# Engineering an Antibody Fv Against a Sel1 Repeat Protein

The target was a bacterial Sel1 repeat family protein.

Target sequence: MKSATHATSLFTAIPLSLLLLAGCSSTTQQEEQLNNPDWVMEKVEEAYKKKEYERAFHLLFPVAVAGDARAQYTLGYLYHHGFGVEKDDQQAMQWIQRAAAQGHAKAIKALKNR

Starting Fv: VH: QVQLQQPGAELVQPGTSVRLSCKASGYSFTSYKMHWVKQRPGQGLEWIGEIFPLDGETNYNEKFKTKATLTVDKSSSTAYMQLSSLTSEDSAVYYCTRGSVFYDAFDYWGQGTLVTVSA VL: DIQMTQSPASLSASVGETVTITCRASGNIYNLLAWYQQKQGKSPQLLVYNAKELADGVPSRFSGSESGTQYSLKINSLQPEDFGSYYCQHMFDNPYTFGSGTKLELK

A model of the two together, with the target as the first chain:
């Protein structure tokens, strides 16, 4: 049960009461991730290069939910290709549309070429 | 370290086909798109198309859609481009190049294969 | 198709000078613009992506900028290894068109 990778060094300004996870520690880690989207995106790229796609997905999801357009586009990419999550083009499209609504260039490109 | 290995040259006859190879190493071949680029002396660079080795999905420049066919062999980490119905206009250097995932650019390039279509 | 109009076609400069190369896109490319360096007889190498981000290992004397559909590559304090050809490329819409290139020569 311990292969979970911790994104423990992220900074956060928004408390997400993600209760569940591992109590207070998990909430603090997610708040740190939300405050440091650039750092999270670096860790996502590192995970992707190592084929650790489930870890990439789990790093991305909270940041995408918080509204980061790069994370939203990348999450859509993972859903579309089935990296770290079951392939789901409907979810992919929903996340890409959110990123495009914020002006994310690759998301706009993806919608134009649909 | 990422490497894309291409043969240095191919001499071919007009009207025939040739298949160019691009052997990748040093990264996850199936996780990055492979692109192909043509360079004729004095005419600059032209994007031919791309293939995603994960599923073989292709996207072609319309100018090259009937000229080029992109394929991959995942077991050998090799991308291929077949050029058909060769003419002197096909004489050029052809590069394979890797597309990045987290930004839009070609971050690693093969050394290029010089194709010469003899009259 | 979106065209990239690159200028100048050639440019002579001395070591230590600062030069600027430009590309203008014929339509909106949302800053999906890359710059490549190609030395004689070699493959292109990535310098800049997303209009202004330096690729790993590229010296800080290179910088990219944008204004509308015009994009620029600036090279401060030229070094001997900077001479060669430079190309821009957009990555927004098929086909991913390159500029015609700029040959930077030692004066």
């Amino acid at each position: 049960m311990k292969s979970a990778t911790h994104a423990t060094s992220l900074f956060t300004a928004i408390p997400l009461s993600l209760l569940l996870l591992a109590g207070c520690s998990s909430t603090t880690q997610q708040e740190e991730q939300l405050n440091n989207p650039d750092w999270v995106m670096e860790k996502v790229e590192e995970a992707y290069k190592k084929k650790e796609y489930e870890r990439a997905f789990h790093l991305l999801f909270p940041v995408a939910v918080a509204g980061d357009a790069r994370a939203q586009y990348t999450l859509g990419y993972l859903y579309h290709h089935g990296f770290g999550v079951e392939k789901d083009d409907q979810q992919a499209m929903q996340w890409i549309q959110r990123a495009a609504a914020q002006g994310h260039a690759k998301a706009i490109k993806a919608l134009k070429n649909r | 370290q990422v490497q894309l290995q291409q043969p240095g040259a191919e001499l071919v006859q007009p009207g025939t086909s040739v298949r160019l190879s691009c052997k990748a190493s040093g990264y996850s071949f199936t996780s990055y798109k492979m692109h192909w680029v043509k360079q004729r002396p004095g005419q600059g660079l032209e994007w031919i198309g791309e293939i995603f080795p994960l599923d073989g999905e292709t996207n072609y420049n319309e100018k090259f859609k009937t000229k080029a066919t992109l394929t991959v062999d995942k077991s050998s980490s090799t991308a291929y481009m077949q050029l058909s119905s060769l003419t002197s206009e096909d004489s050029a250097v052809y590069y394979c190049t890797r597309g990045s995932v987290f930004y839009d650019a070609f971050d690693y390039w093969g050394q290029g294969t010089l194709v010469t279509v003899s009259a | 198709d979106i065209q990239m109009t690159q200028s100048p076609a050639s440019l002579s400069a001395s070591v230590g000078e600062t030069v600027t190369i430009t590309c203008r896109a014929s339509g909106n490319i949302y800053n999906l613009l890359a710059w490549y360096q190609q030395k004689q007889g070699k493959s292109p190498q990535l310098l800049v992506y997303n209009a202004k981000e330096l690729a790993d290992g590229v010296p800080s004397r290179f910088s990219g900028s944008e204004s509308g559909t015009q994009y620029s590559l600036k090279i401060n304090s030229l070094q001997p290894e900077d001479f060669g050809s430079y190309y821009c490329q957009h990555m927004f819409d098929n086909p991913y068109t390159f500029g015609s290139g700029t040959k930077l020569e030692l004066k």

All structures were computed, and every verdict on binding is a prediction drawn from the modeled interface rather than a measurement.

## The heavy-chain loops

Step 1 introduced H:F52N (H: and L: mark the sequentially numbered heavy and light chains; target residues have no prefix). This CDR-H2 phenylalanine had rested against H81 and F83. The calculation strongly disfavored the mutation and yielded no reliable complex. A small, polar amide probably could not replace the broad contact between rings.

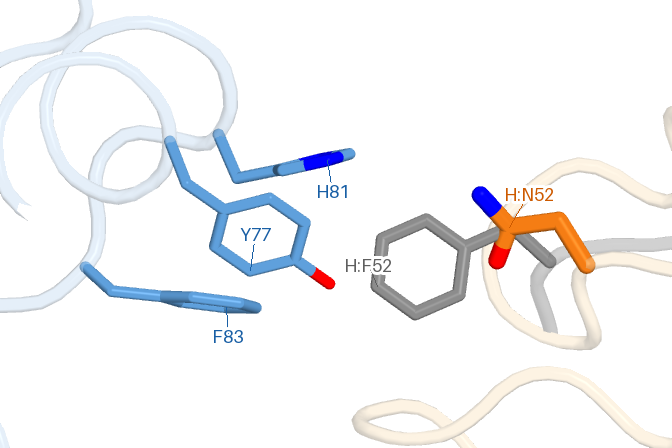
H:F52N near Y77, H81 and F83, with the old side chain in gray, the new one in orange and target residues in blue. These views use one predicted model apiece and draw its polar contacts as dashes; the text goes by what most predictions agree on, which may be fewer bonds.

Step 2 combined H:Y32R/H:D104F. The CDR-H1 tyrosine had lain against Y48, while the CDR-H3 aspartate had formed salt bridges with K106 and K109. The pair was predicted to be highly deleterious, and the Fv could not be placed with confidence. Removing an acid and adding a base plausibly clashed with the charge of this lysine-rich surface, although either mutation could have been responsible.

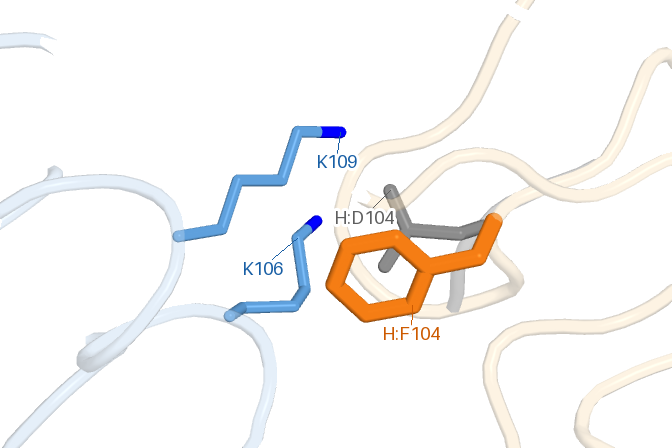
H:D104F beside K106 and K109, with the variant superimposed on the earlier design's pose.

In step 3, H:D104T changed only the aspartate that bridged those two lysines. It was strongly disfavored, again without a dependable binding geometry. Threonine is small and polar but uncharged, which suggested that the position needed its carboxylate.

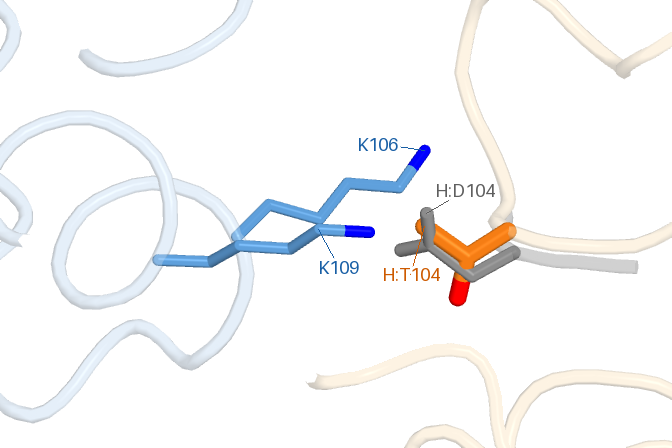
H:D104T beside K106 and K109.

## The light chain along the A105–K112 helix

Step 4 made L:L32T/L:Y96L, replacing a CDR-L1 leucine that touched A105 and a CDR-L3 tyrosine that lay along K109. The calculation disfavored the pair. Both smaller side chains only grazed their partners, and K109 lost its salt bridge to H:D104 and its hydrogen bond to the L:M91 backbone. A new backbone hydrogen bond from H:S100 to K106 apparently did not compensate. The larger residues may have held K109 in position for its polar contacts.

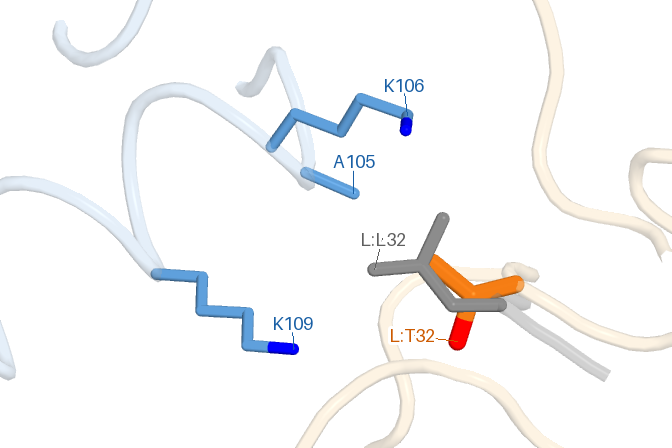
L:L32T near A105, K106 and K109.

Step 5 tested L:Y30I in CDR-L1, where the tyrosine had covered A105 and I108. The predicted effect was severely deleterious, with no trustworthy model of the complex. Although hydrophobic, a branched isoleucine probably lacked the reach and flat face needed to cover this patch. The starting Fv was still the reference, the best design so far.

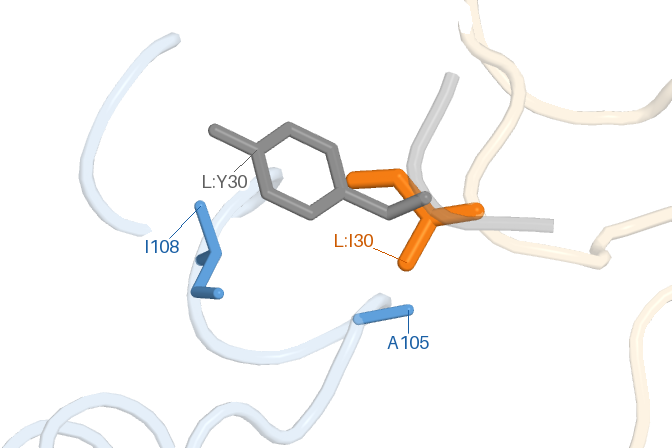
L:Y30I next to A105 and I108.

## The heavy chain around Y48 and K49

Step 6 introduced H:S28A at a CDR-H1 serine that touched K51. The mutation was favored by the calculation and entered the reference. Alanine kept the same contact, so the contacts did not explain the gain, but the hydroxyl appeared dispensable.

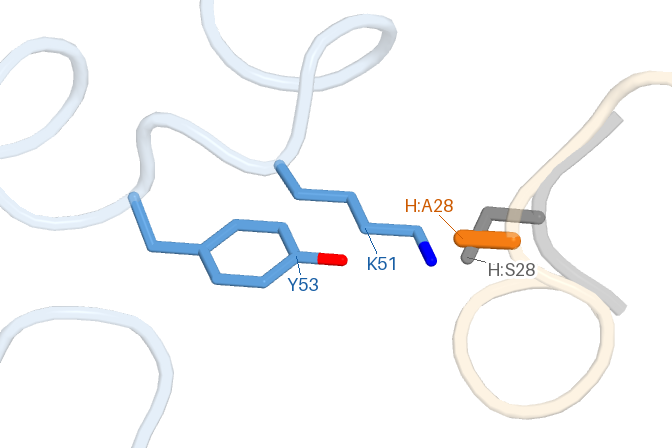
H:S28A near K51 and Y53.

Step 7 added H:S31P/H:Y32Q/H:L54H. H:S31 had touched Y48 and F83, with a backbone hydrogen bond to Y48 and another hydrogen bond to Y53. H:Y32 had contacted Y48, and H:L54 in CDR-H2 had met H81 and F83. The set was predicted to be beneficial and was carried forward.

Proline kept the backbone bond and nestled against Y48, K51 and Y53, giving up the hydrogen bond to Y53. H:Q32 only brushed K49, H:H54 retained F83, and H:R98 now lay near the like-charged K49. The rigid proline ring may have improved the fit, but its contribution was not isolated.

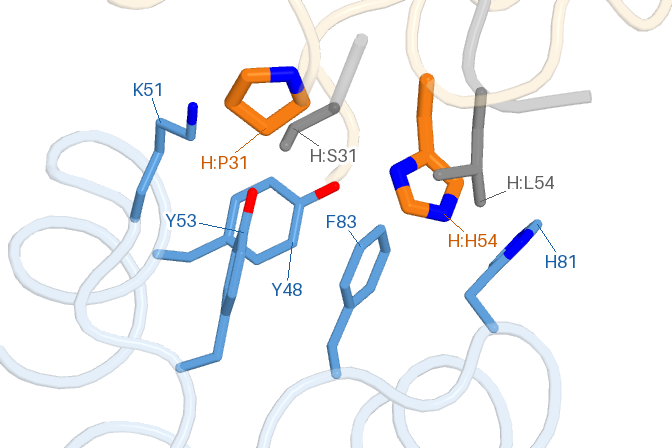
H:S31P and H:L54H with Y48, K51, Y53, H81 and F83.

In step 8, H:S100D replaced a CDR-H3 serine that had scarcely reached K106. The calculation favored it, and the reference was updated. The aspartate formed a salt bridge with K49, and the close approach of H:R98 to that lysine disappeared. H:F102 also gained contact with K49, as did L:L32 with K109. Giving K49 an acidic partner in place of a basic neighbor was the likely benefit.

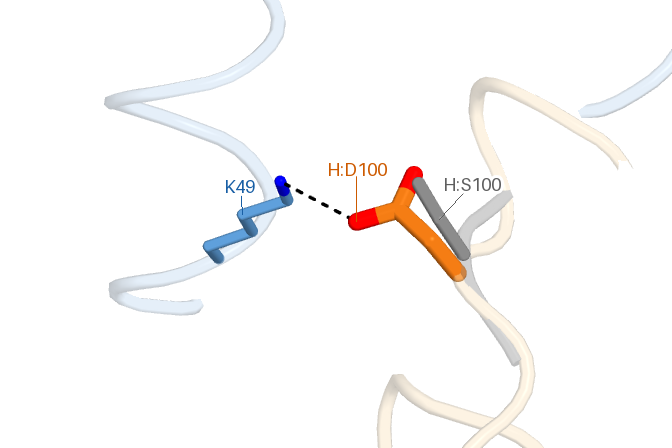
H:S100D beside K49.

## The loops flanking CDR-H3

Step 9 made L:F92Q/L:Y96E in CDR-L3. The phenylalanine had spanned I108, K109 and K112, and the tyrosine had flanked K109. This combination was predicted to be strongly deleterious. Both replacements made only glancing contacts. H:D104 gained a salt bridge with K106 but lost the one with K109, and like charges drew together, H:R98 with K49 and H:D100 with E45. An added acid thus did not guarantee a salt bridge; the lysines' long hydrocarbon stems may have been better served by aromatic rings.

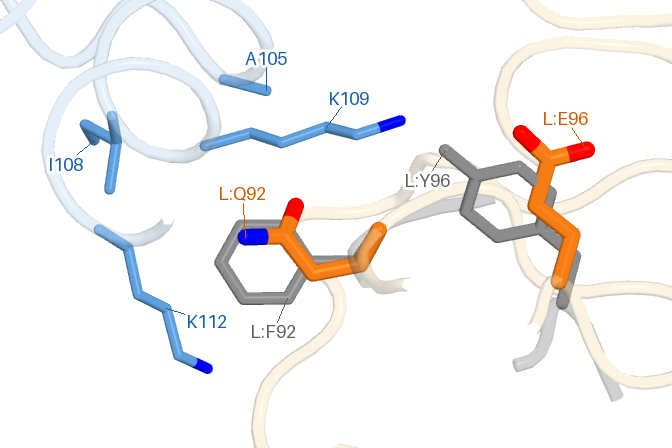
L:F92Q/L:Y96E with A105, I108, K109 and K112.

Step 10 tested H:D55N, at a CDR-H2 aspartate in marginal contact with H81. The mutation was predicted to be essentially neutral and was not retained. Asparagine remained just as peripheral, although H:D104 gained a salt bridge with K106. The charge at this edge position seemed to matter little.

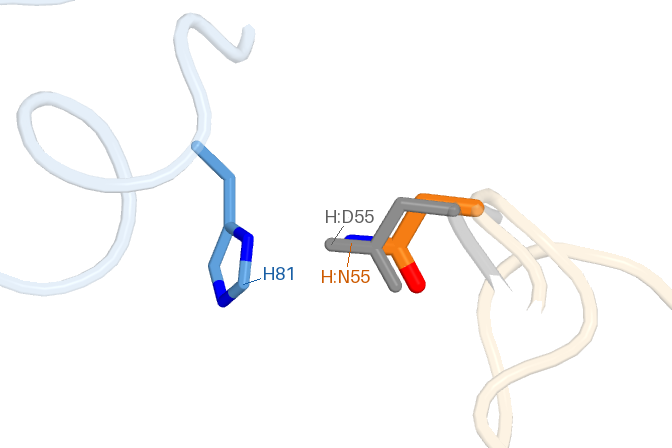
H:D55N near H81.

Step 11 combined H:P31Q/H:Q32Y/L:M91L. The proline had touched Y48 and K51 and bonded to Y48 through its backbone, H:Q32 had skimmed K49, and the L:M91 backbone in CDR-L3 had bonded to K109. The calculation disfavored the set, so the reference stood.

H:Q31 hydrogen-bonded to Y53 and the Y48 backbone, and H:H54 to the H81 backbone, while the other two mutated positions kept their contacts. However, neither H:Q31 nor H:A28 lay against K51. That loss, or the loss of proline's rigidity, may have outweighed the new hydrogen bonds.

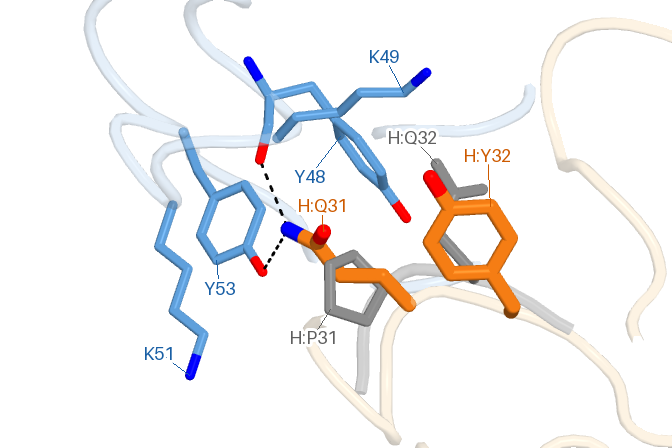
H:P31Q/H:Q32Y with Y48, K49, K51 and Y53.

## CDR-H3 and its surroundings

Step 12 introduced H:D100Q/H:F102V/H:Y103L. H:D100 had paired with K49, and H:Y103 had lightly touched K106. H:F102 had sat against V44, E45, Y48 and K49, with its backbone bonded to K106. The variant was heavily disfavored and gave no credible bound arrangement. Removing a salt bridge and two rings at once probably stripped too much from the central loop.

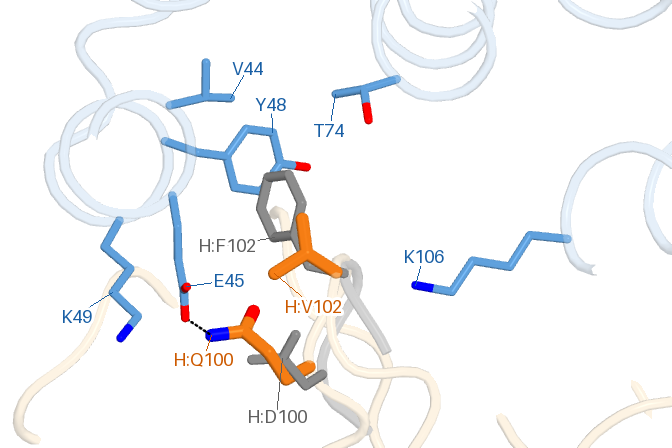
H:F102V and H:D100Q with V44, E45, Y48, K49, T74 and K106.

Step 13 made H:G99L/H:A105S, at CDR-H3 positions with no persistent target contact. Predicted to be beneficial, both mutations joined the reference. Neither new residue engaged the target steadily, and H:V101 lost its contact with Y77, so the contacts offered no explanation. An effect on loop shape or flexibility was one possibility.

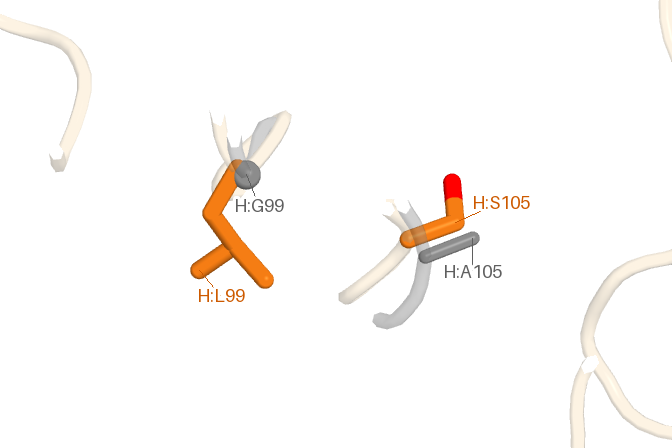
H:G99L/H:A105S, with no target residue close enough to be drawn.

Step 14 paired H:T30R/L:L32E. The CDR-H1 threonine had grazed K51 and Y53, and the leucine had leaned on A105 and K109. The calculation strongly disfavored the change. Arginine found no stable partner, and glutamate kept only A105. Despite some gains elsewhere, H:P31 lost K51 and Y53, and H:V101 lost Y48. A positive charge near K51, a carboxylate at a nonpolar contact, or both may have shifted the Fv.

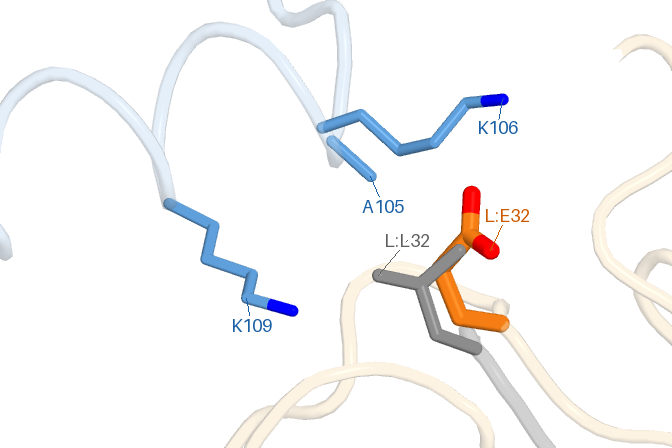
L:L32E near A105, K106 and K109.

In step 15, H:F102Y added a hydroxyl to the residue that had touched E45, Y48 and K49 and bonded through its backbone to K106. It was predicted to be highly deleterious. Tyrosine contacted M41 and hydrogen-bonded to its backbone, but kept only E45 among the former partners. H:P31 lost Y53 and L:F92 lost I108, although L:D93 gained a salt bridge with K112. Accommodating the hydroxyl probably displaced the ring and disturbed the wider interface.

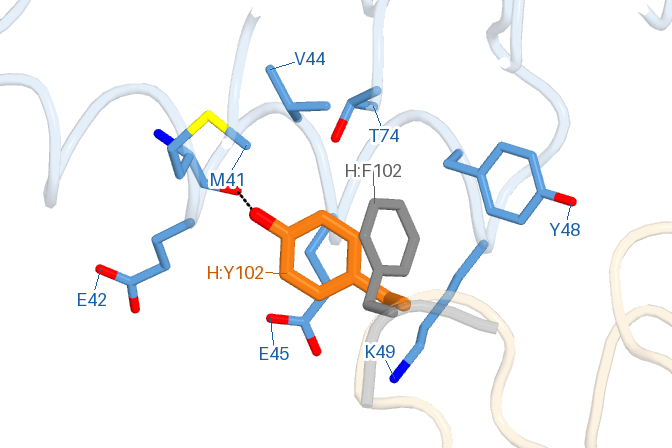
H:F102Y among M41, V44, E45, Y48 and K49.

## The interface as a whole

The best design was the reference set in step 13, carrying H:S28A/H:S31P/H:Y32Q/H:L54H/H:G99L/H:S100D/H:A105S. The calculation strongly favored it over the starting Fv, and its interface was modeled with confidence.

Final Fv: VH: QVQLQQPGAELVQPGTSVRLSCKASGYAFTPQKMHWVKQRPGQGLEWIGEIFPHDGETNYNEKFKTKATLTVDKSSSTAYMQLSSLTSEDSAVYYCTRLDVFYDSFDYWGQGTLVTVSA VL: DIQMTQSPASLSASVGETVTITCRASGNIYNLLAWYQQKQGKSPQLLVYNAKELADGVPSRFSGSESGTQYSLKINSLQPEDFGSYYCQHMFDNPYTFGSGTKLELK

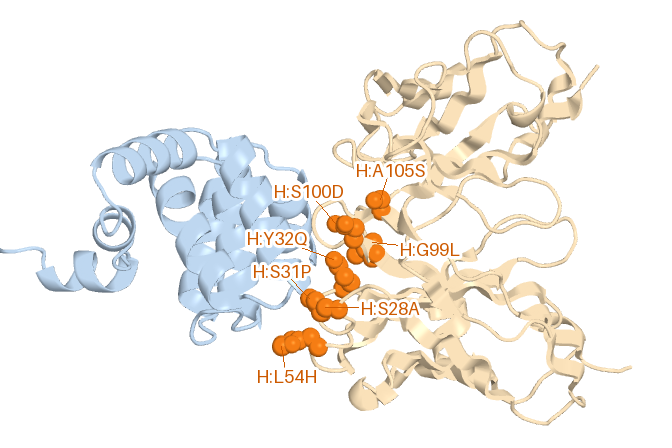
The final complex, with the target in pale blue, the Fv in pale orange and side chains that differ from the start as orange spheres.

The predictions favored a binder with aromatic anchors: H:F52 against H81 and F83, H:F102 against E45, Y48 and K49, and L:Y30 over A105 and I108. They also favored acids placed to reach lysines, H:D100 for K49 and H:D104 for K106 and K109, and a small alanine at H:28 beside K51. Evidence from combined mutations, which was less direct, supported proline at H:31 and bulky, largely hydrophobic side chains at L:32, L:92 and L:96 around K109.

The changes to avoid, by the same predictions, were replacing the anchor rings with smaller side chains, adding a hydroxyl to H:F102, neutralizing H:D104, and trading the light chain's nonpolar contacts for polar or acidic groups.